# Binder swaps against an Hpt domain-containing protein

Target, an Hpt domain-containing protein from Eubacteriales: MTLQECYEKLGGDYGAVSSRLPSEKFIQKYVLKFAEDKTMELLESSFEGGNFDEAFRAAHTIKGMCQNLSFARLEKSSSALTEALRGGRSPEAPELLQRVREDYELTADTIKEYKSGL

Starting minibinder: MSETERIMEIIEKGMPYIREQGPKGMQAILRAAAFLSQLTKDNPEAKAYLLRKVDRFLEESEAKEAAAQ

Predicted complex (target, then binder):
């Protein structure tokens, strides 16, 4: 699959990222690095362990990476979770974490599929 | 100093300092690259210079990752 097809499958905005970053080779490198990043594991473990300040920071970090890479679908879900964890765990946070988990799995699995065809 | 030369100096001085590791380093690199891409958008000579520096950066990054394995 192409990088553009990868973005379409994961619900990202290829037009936006192509306009903002300097080359497709540069974008590809950091798309692949996103799939290697361990912040989602930190989000899961901190939320499960009740460290909601750490969970907030992890969700905010995922949101920031998604903004920089134009992963629009995961950006929306991670942004919602970030707000639900700001200043403590709100009642809706577990449901919002499930949405982030689903979007992250789609994103990471799509990137791994893209990588396997390189 | 011309606008083109000023932009090239910004690129030259900024690129070496954006090498942090982890998610903070990745975000810094992506934000710096976006800033420089926007800065050079309407200056073809500065954009060509940026692209050469980006290619060098990517080559060096790959070499460091290979050496760490």
């Amino acid at each position: 699959m192409t990088l553009q097809e990868c973005y379409e499958k994961l619900g990202g905005d290829y037009g936006a990222v192509s306009s903002r970053l300097p080359s497709e080779k540069f974008i590809q490198k950091y798309v692949l690095k996103f799939a290697e990043d361990k912040t989602m594991e930190l989000l899961e473990s901190s939320f499960e362990g009740g460290n909601f300040d750490e969970a907030f920071r992890a969700a905010h970090t995922i949101k920031g990476m998604c903004q920089n890479l134009s992963f629009a679908r995961l950006e929306k879900s991670s942004s919602a979770l970030t707000e639900a964890l700001r200043g403590g765990r709100s009642p809706e946070a577990p449901e919002l974490l499930q949405r982030v988990r689903e979007d992250y799995e789609l994103t990471a699995d799509t990137i791994k599929e893209y990588k396997s065809g390189l | 100093m011309s606008e083109t030369e000023r932009i090239m100096e910004i690129i030259e001085k900024g690129m070496p300092y954006i090498r942090e590791q982890g998610p903070k380093g990745m975000q810094a690199i992506l934000r710096a690259a976006a800033f420089l891409s926007q800065l050079t958008k309407d200056n073809p000579e500065a954009k060509a210079y940026l692209l050469r520096k980006v290619d060098r950066f990517l080559e060096e990054s790959e070499a460091k990752e290979a050496a760490a394995q």

All structures and outcomes here were computed, not measured.

## Trial 1: L30F+A34K+F57L

In the starting template, binder Leu30 touched target Phe26, Tyr30, Asn68 and Leu69, while binder Ala34 and Phe57 met target Arg20 and Phe26, respectively. The variant's predicted affinity was lower, so the template stayed. The new Phe30 traded target Phe26 for Leu21, Lys34 kept its partner, and Leu57 lost contact. Binder Gln27 also left target Gly64 and Met65, perhaps displaced by the added ring.

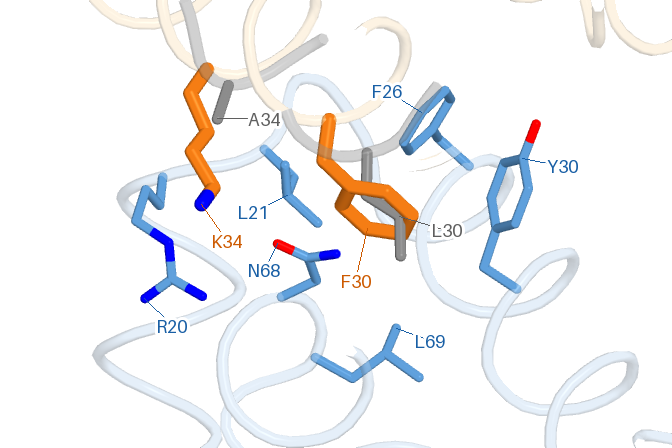
L30F+A34K near target Arg20, Tyr30 and Leu69, with old side chains gray, new ones orange and target residues blue. Dashes in these pictures mark polar contacts in a single prediction; the description keeps to bonds found in a majority of the models.

## Trial 2: M26L+K64A

Binder Met26 lay against target Tyr30 and Met65; binder Lys64 had no lasting contact. The modelled interaction benefited, and this variant became the template. Leu26 added target Lys33, Phe34 and Asp37, while Ala64 stayed clear. Branched leucine probably fitted this partly hydrophobic site better, though neither swap was tested alone.

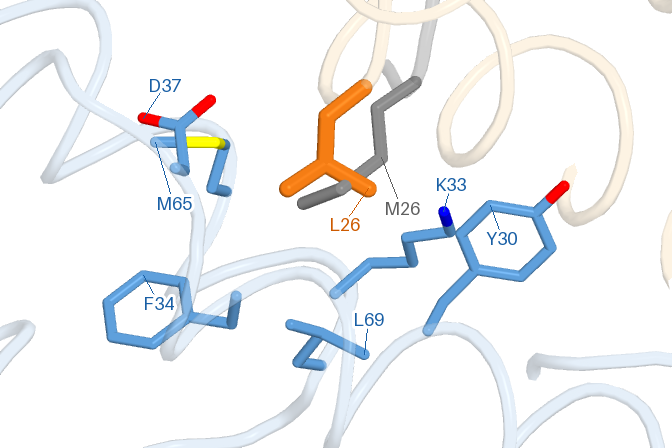
M26L among target Tyr30, Lys33, Phe34 and Met65.

## Trial 3: L58W+S61Q

Binder Leu58 rested on target Lys25, Phe26 and Lys29, and binder Ser61 hydrogen-bonded to that Lys29. The variant was predicted to associate far less readily than the template. Trp58 shifted to target Lys29 and Tyr30, and Gln61 lost the hydrogen bond. Tryptophan may have been too bulky for leucine's place.

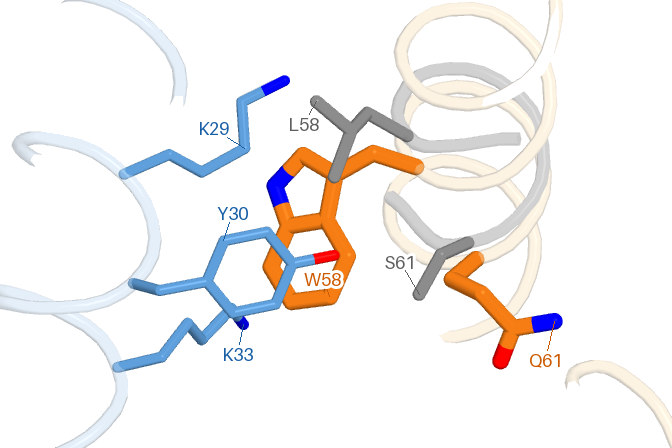
L58W+S61Q near target Lys29 and Tyr30, with the old binder overlaid on the new pose.

## Trial 4: R31Q+S37A

Binder Arg31 grazed target Asn68, and binder Ser37 touched target Leu21 and Pro22. Predicted affinity stayed about the same, and the template was retained. Both replacements kept those contacts, suggesting that neither the charge nor the hydroxyl contributed much.

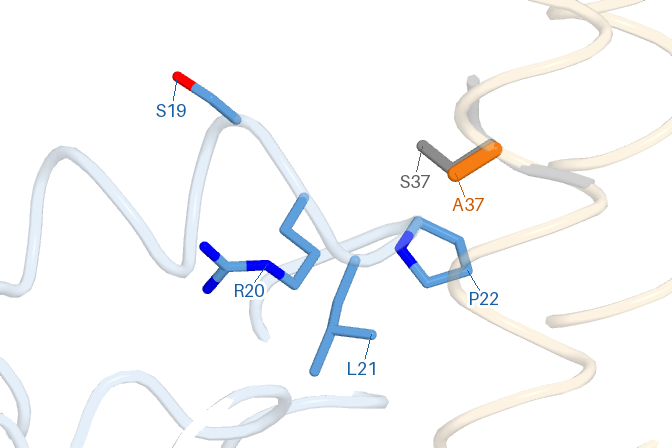
S37A beside target Leu21 and Pro22.

## Trial 5: A33I+E65W

Binder Ala33 sat against target Pro22 and Phe26; binder Glu65 formed salt bridges with target Lys29 and Lys33. Predictions placed the variant alongside the template, which stayed. Ile33 kept both partners, while Trp65 simply leaned on target Lys33. New contacts from binder Gln27 and Leu30 may have offset the lost bridges.

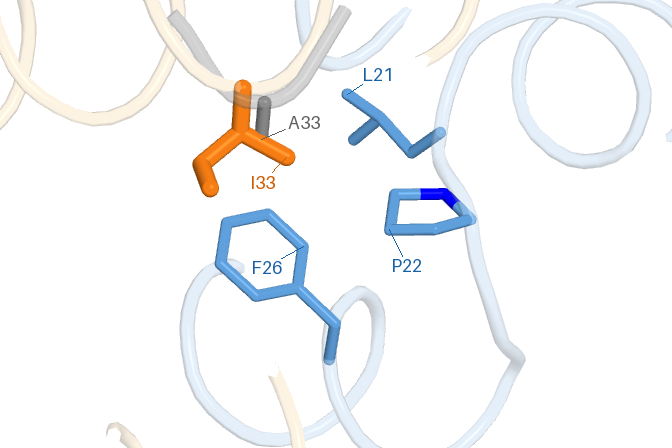
A33I beside target Pro22 and Phe26.

## Trial 6: L26I+I29V+S61T

Binder Leu26 occupied the site around target Phe34 and Met65, Ile29 touched target Phe26 and Tyr30, and Ser61 hydrogen-bonded to target Lys29. Computed affinity was higher, making this the template. Ile26 lost only target Asp37, Val29 kept both rings, and the new Thr61 merely brushed the lysines. Binder Gln27 gained a hydrogen bond to target Met65's backbone, so the reshaped face perhaps seated better.

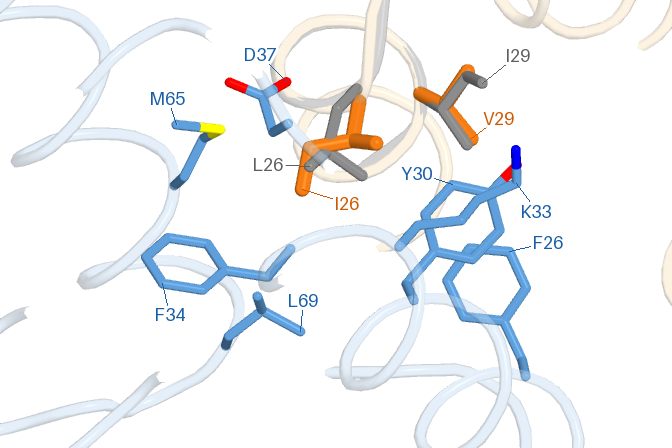
L26I+I29V near target Phe26, Tyr30, Phe34 and Met65.

## Trial 7: G25Y+Q27V+E65D

Binder Gly25, in a loop, skimmed target Asp37; Gln27 met target Gly64 and Met65, and Glu65 paired with target Lys29 and Lys33. The predicted interaction suffered. Tyr25 found no stable partner and Val27 lacked the backbone hydrogen bond, while Asp65 kept both bridges. Replacing the flexible glycine may have strained the loop.

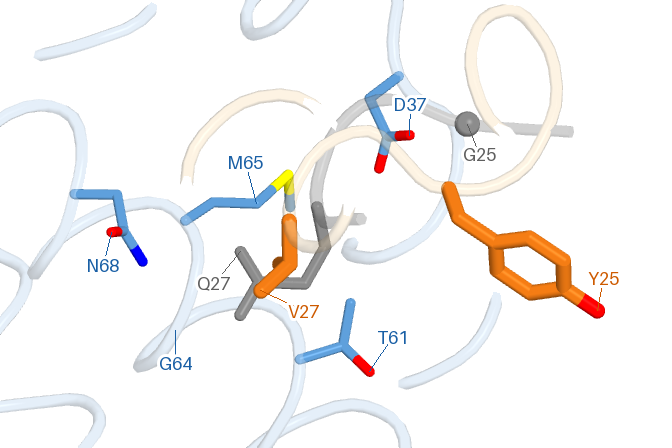
G25Y+Q27V near target Asp37, Gly64 and Met65.

## Trial 8: I26D+V29M

Binder Ile26 contacted target Tyr30, Lys33, Phe34 and Met65, and binder Val29 touched target Phe26 and Tyr30. The variant was expected to associate much less readily. Asp26 formed a salt bridge with target Lys33 but lost Phe34 and Met65, and Met29 lost target Tyr30. Burying a carboxylate among hydrophobic groups plausibly cost more than the bridge returned.

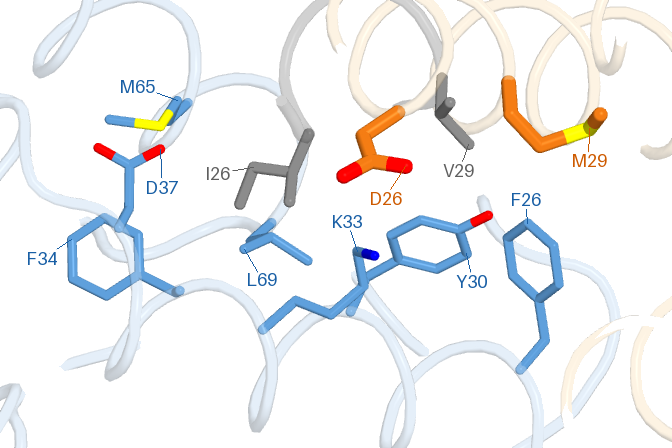
I26D+V29M near target Phe26, Tyr30 and Lys33.

## Trial 9: I26V+L30Y

Binder Ile26 and Leu30 shared target Tyr30 and Met65, with the leucine also reaching target Asn68 and Leu69. Predicted affinity fell sharply. Val26 hardly reached the target, the new tyrosine spread onto target Leu21 and Phe26, and binder Gln27 left target Gly64 and Met65. As in trial 1, a ring at binder position 30 seemed to unseat helix 2.

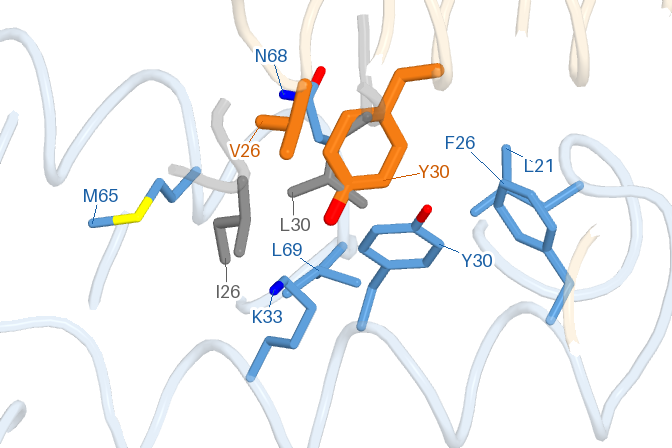
I26V+L30Y near target Leu21, Tyr30 and Met65.

## Trial 10: G25A+L58F

Binder Gly25 lay just within reach of target Asp37, and binder Leu58 touched target Lys25, Phe26 and Lys29. Predictions ranked the variant far below the template. Ala25 made no lasting contact, Phe58 kept leucine's partners, and binder Gln27 lost its hydrogen bond. Loop strain or aromatic bulk could have been responsible.

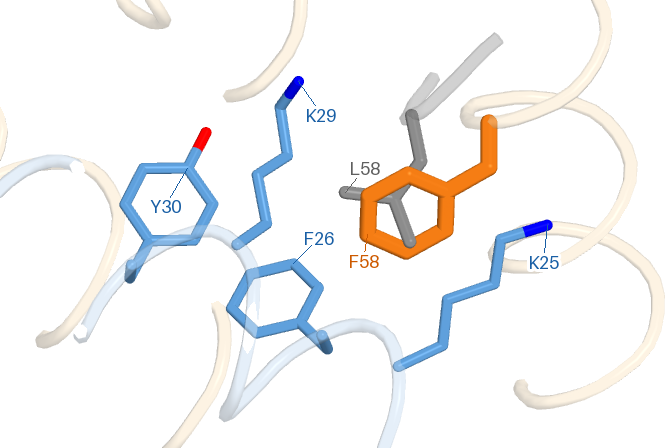
L58F against target Lys25, Phe26 and Lys29.

## Trial 11: Q27E+A34F+E65K

Binder Gln27 met target Gly64 and Met65, Ala34 touched target Arg20, and Glu65 bridged target Lys29 and Lys33. Modelled affinity was lower than the template's. Glu27 added target Thr61 but lost the hydrogen bond, Phe34 kept its partner, and Lys65 disengaged, possibly repelled by the lysines. Binder Ser37 also came off target Leu21 and Pro22.

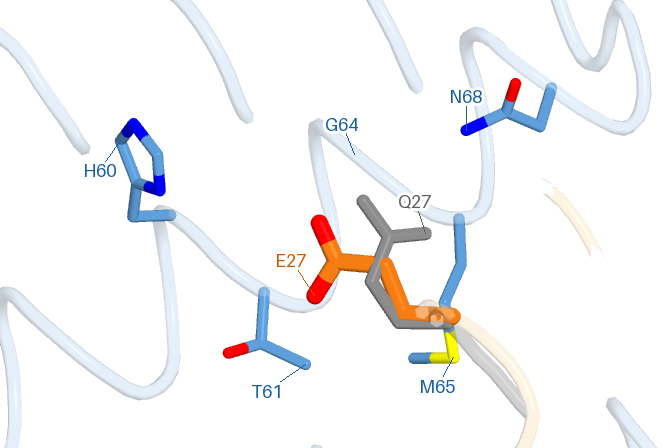
Q27E beside target Thr61, Gly64 and Met65.

## Trial 12: I26P+S37A

Binder Ile26 touched target Tyr30, Lys33, Phe34 and Met65; binder Ser37 met target Leu21 and Pro22 and hydrogen-bonded to Arg20's backbone. The computed interaction was essentially unaffected, and the template stayed. Pro26 kept only target Tyr30, and Ala37 lost the hydrogen bond. The contacts did not explain this tolerance.

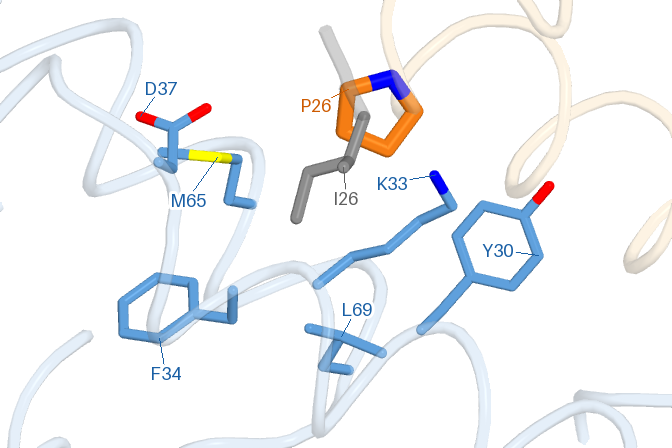
I26P near target Tyr30, Phe34 and Met65.

## Trial 13: R31G+V54F+E65M

Binder Arg31 brushed target Asn68, Val54 rested on target Pro22 and Phe26, and Glu65 held its salt bridges. The variant was predicted to associate less readily. Gly31 and Phe54 kept the old partners, while Met65 lost contact. Trial 5 had tolerated losing the bridges, so a helix-loosening glycine or a crowding phenylalanine may have contributed.

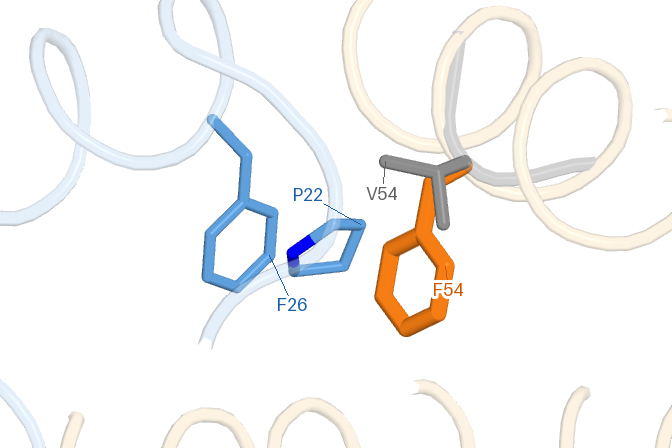
V54F against target Pro22 and Phe26.

## Trial 14: A33Q+V54A+F57V

Binder Ala33 and Val54 both touched target Pro22 and Phe26, and binder Phe57 met target Tyr30. Predicted affinity dropped steeply. Gln33 kept its partners, but Ala54 lost target Phe26 and Val57 lost contact altogether. Thinner hydrophobic cover over the target's rings was a likely cause.

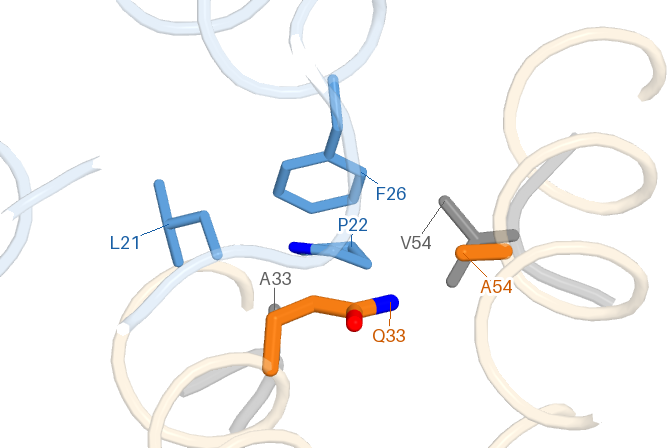
A33Q+V54A near target Pro22 and Phe26.

## Trial 15: Q27H+T61E

Binder Gln27 lay on target Gly64 and Met65, while binder Thr61 grazed target Lys29 and Lys33. The variant's predicted binding ranked alongside that of the template, which stayed. His27 exchanged the backbone hydrogen bond for contact with target Thr61. Glu61 hydrogen-bonded to target Tyr30 and bridged to Lys33, gains perhaps cancelled by the cost of shedding water.

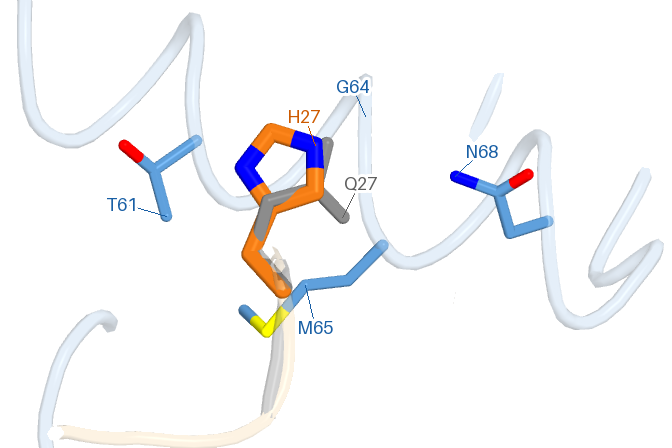
Q27H beside target Thr61, Gly64 and Met65.

## Trial 16: G22A+Q27L

Binder Gly22, in helix 1, had no stable partner; binder Gln27 touched target Gly64 and hydrogen-bonded to Met65's backbone. Predicted affinity was higher, and both swaps were kept. Ala22 lightly touched target Tyr30, and Leu27 covered target Thr61, Gly64 and Met65 without the hydrogen bond. Nonpolar packing, a steadier helix or both may have helped.

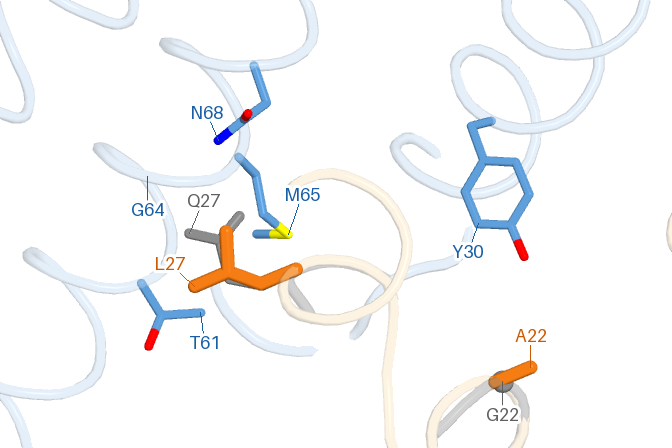
G22A+Q27L near target Tyr30, Thr61 and Met65.

## The design with G22A+M26I+Q27L+I29V+S61T+K64A

The best design, predicted to bind far better than the start, was: MSETERIMEIIEKGMPYIREQAPKGILAVLRAAAFLSQLTKDNPEAKAYLLRKVDRFLEETEAAEAAAQ

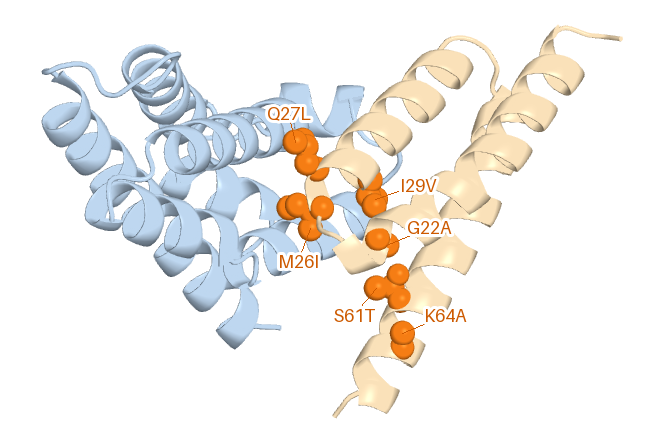
The final complex, with the target pale blue, the binder pale orange and changed side chains as orange spheres.

## What the predictions favored

The predictions favored aliphatic side chains on binder helix 2: Ile26, Leu27, Val29 and Leu30 together covered the surface around target Phe26, Tyr30 and Met65. Small binder residues at 33, 34 and 37 sufficed against the target loop from Arg20 to Pro22. On binder helix 3, hydrophobic Leu51, Val54, Phe57 and Leu58 covered target Pro22, Phe26 and Tyr30, while acidic Glu62 paired with target Lys29, and Glu65 with target Lys29 and Lys33.

Disfavored binders carried aromatics at 30 or 58, aspartate at 26, replacements for Gly25, large residues at 34, or smaller ones at 54 and 57. Each of these swaps came with others, so its individual effect remained an inference.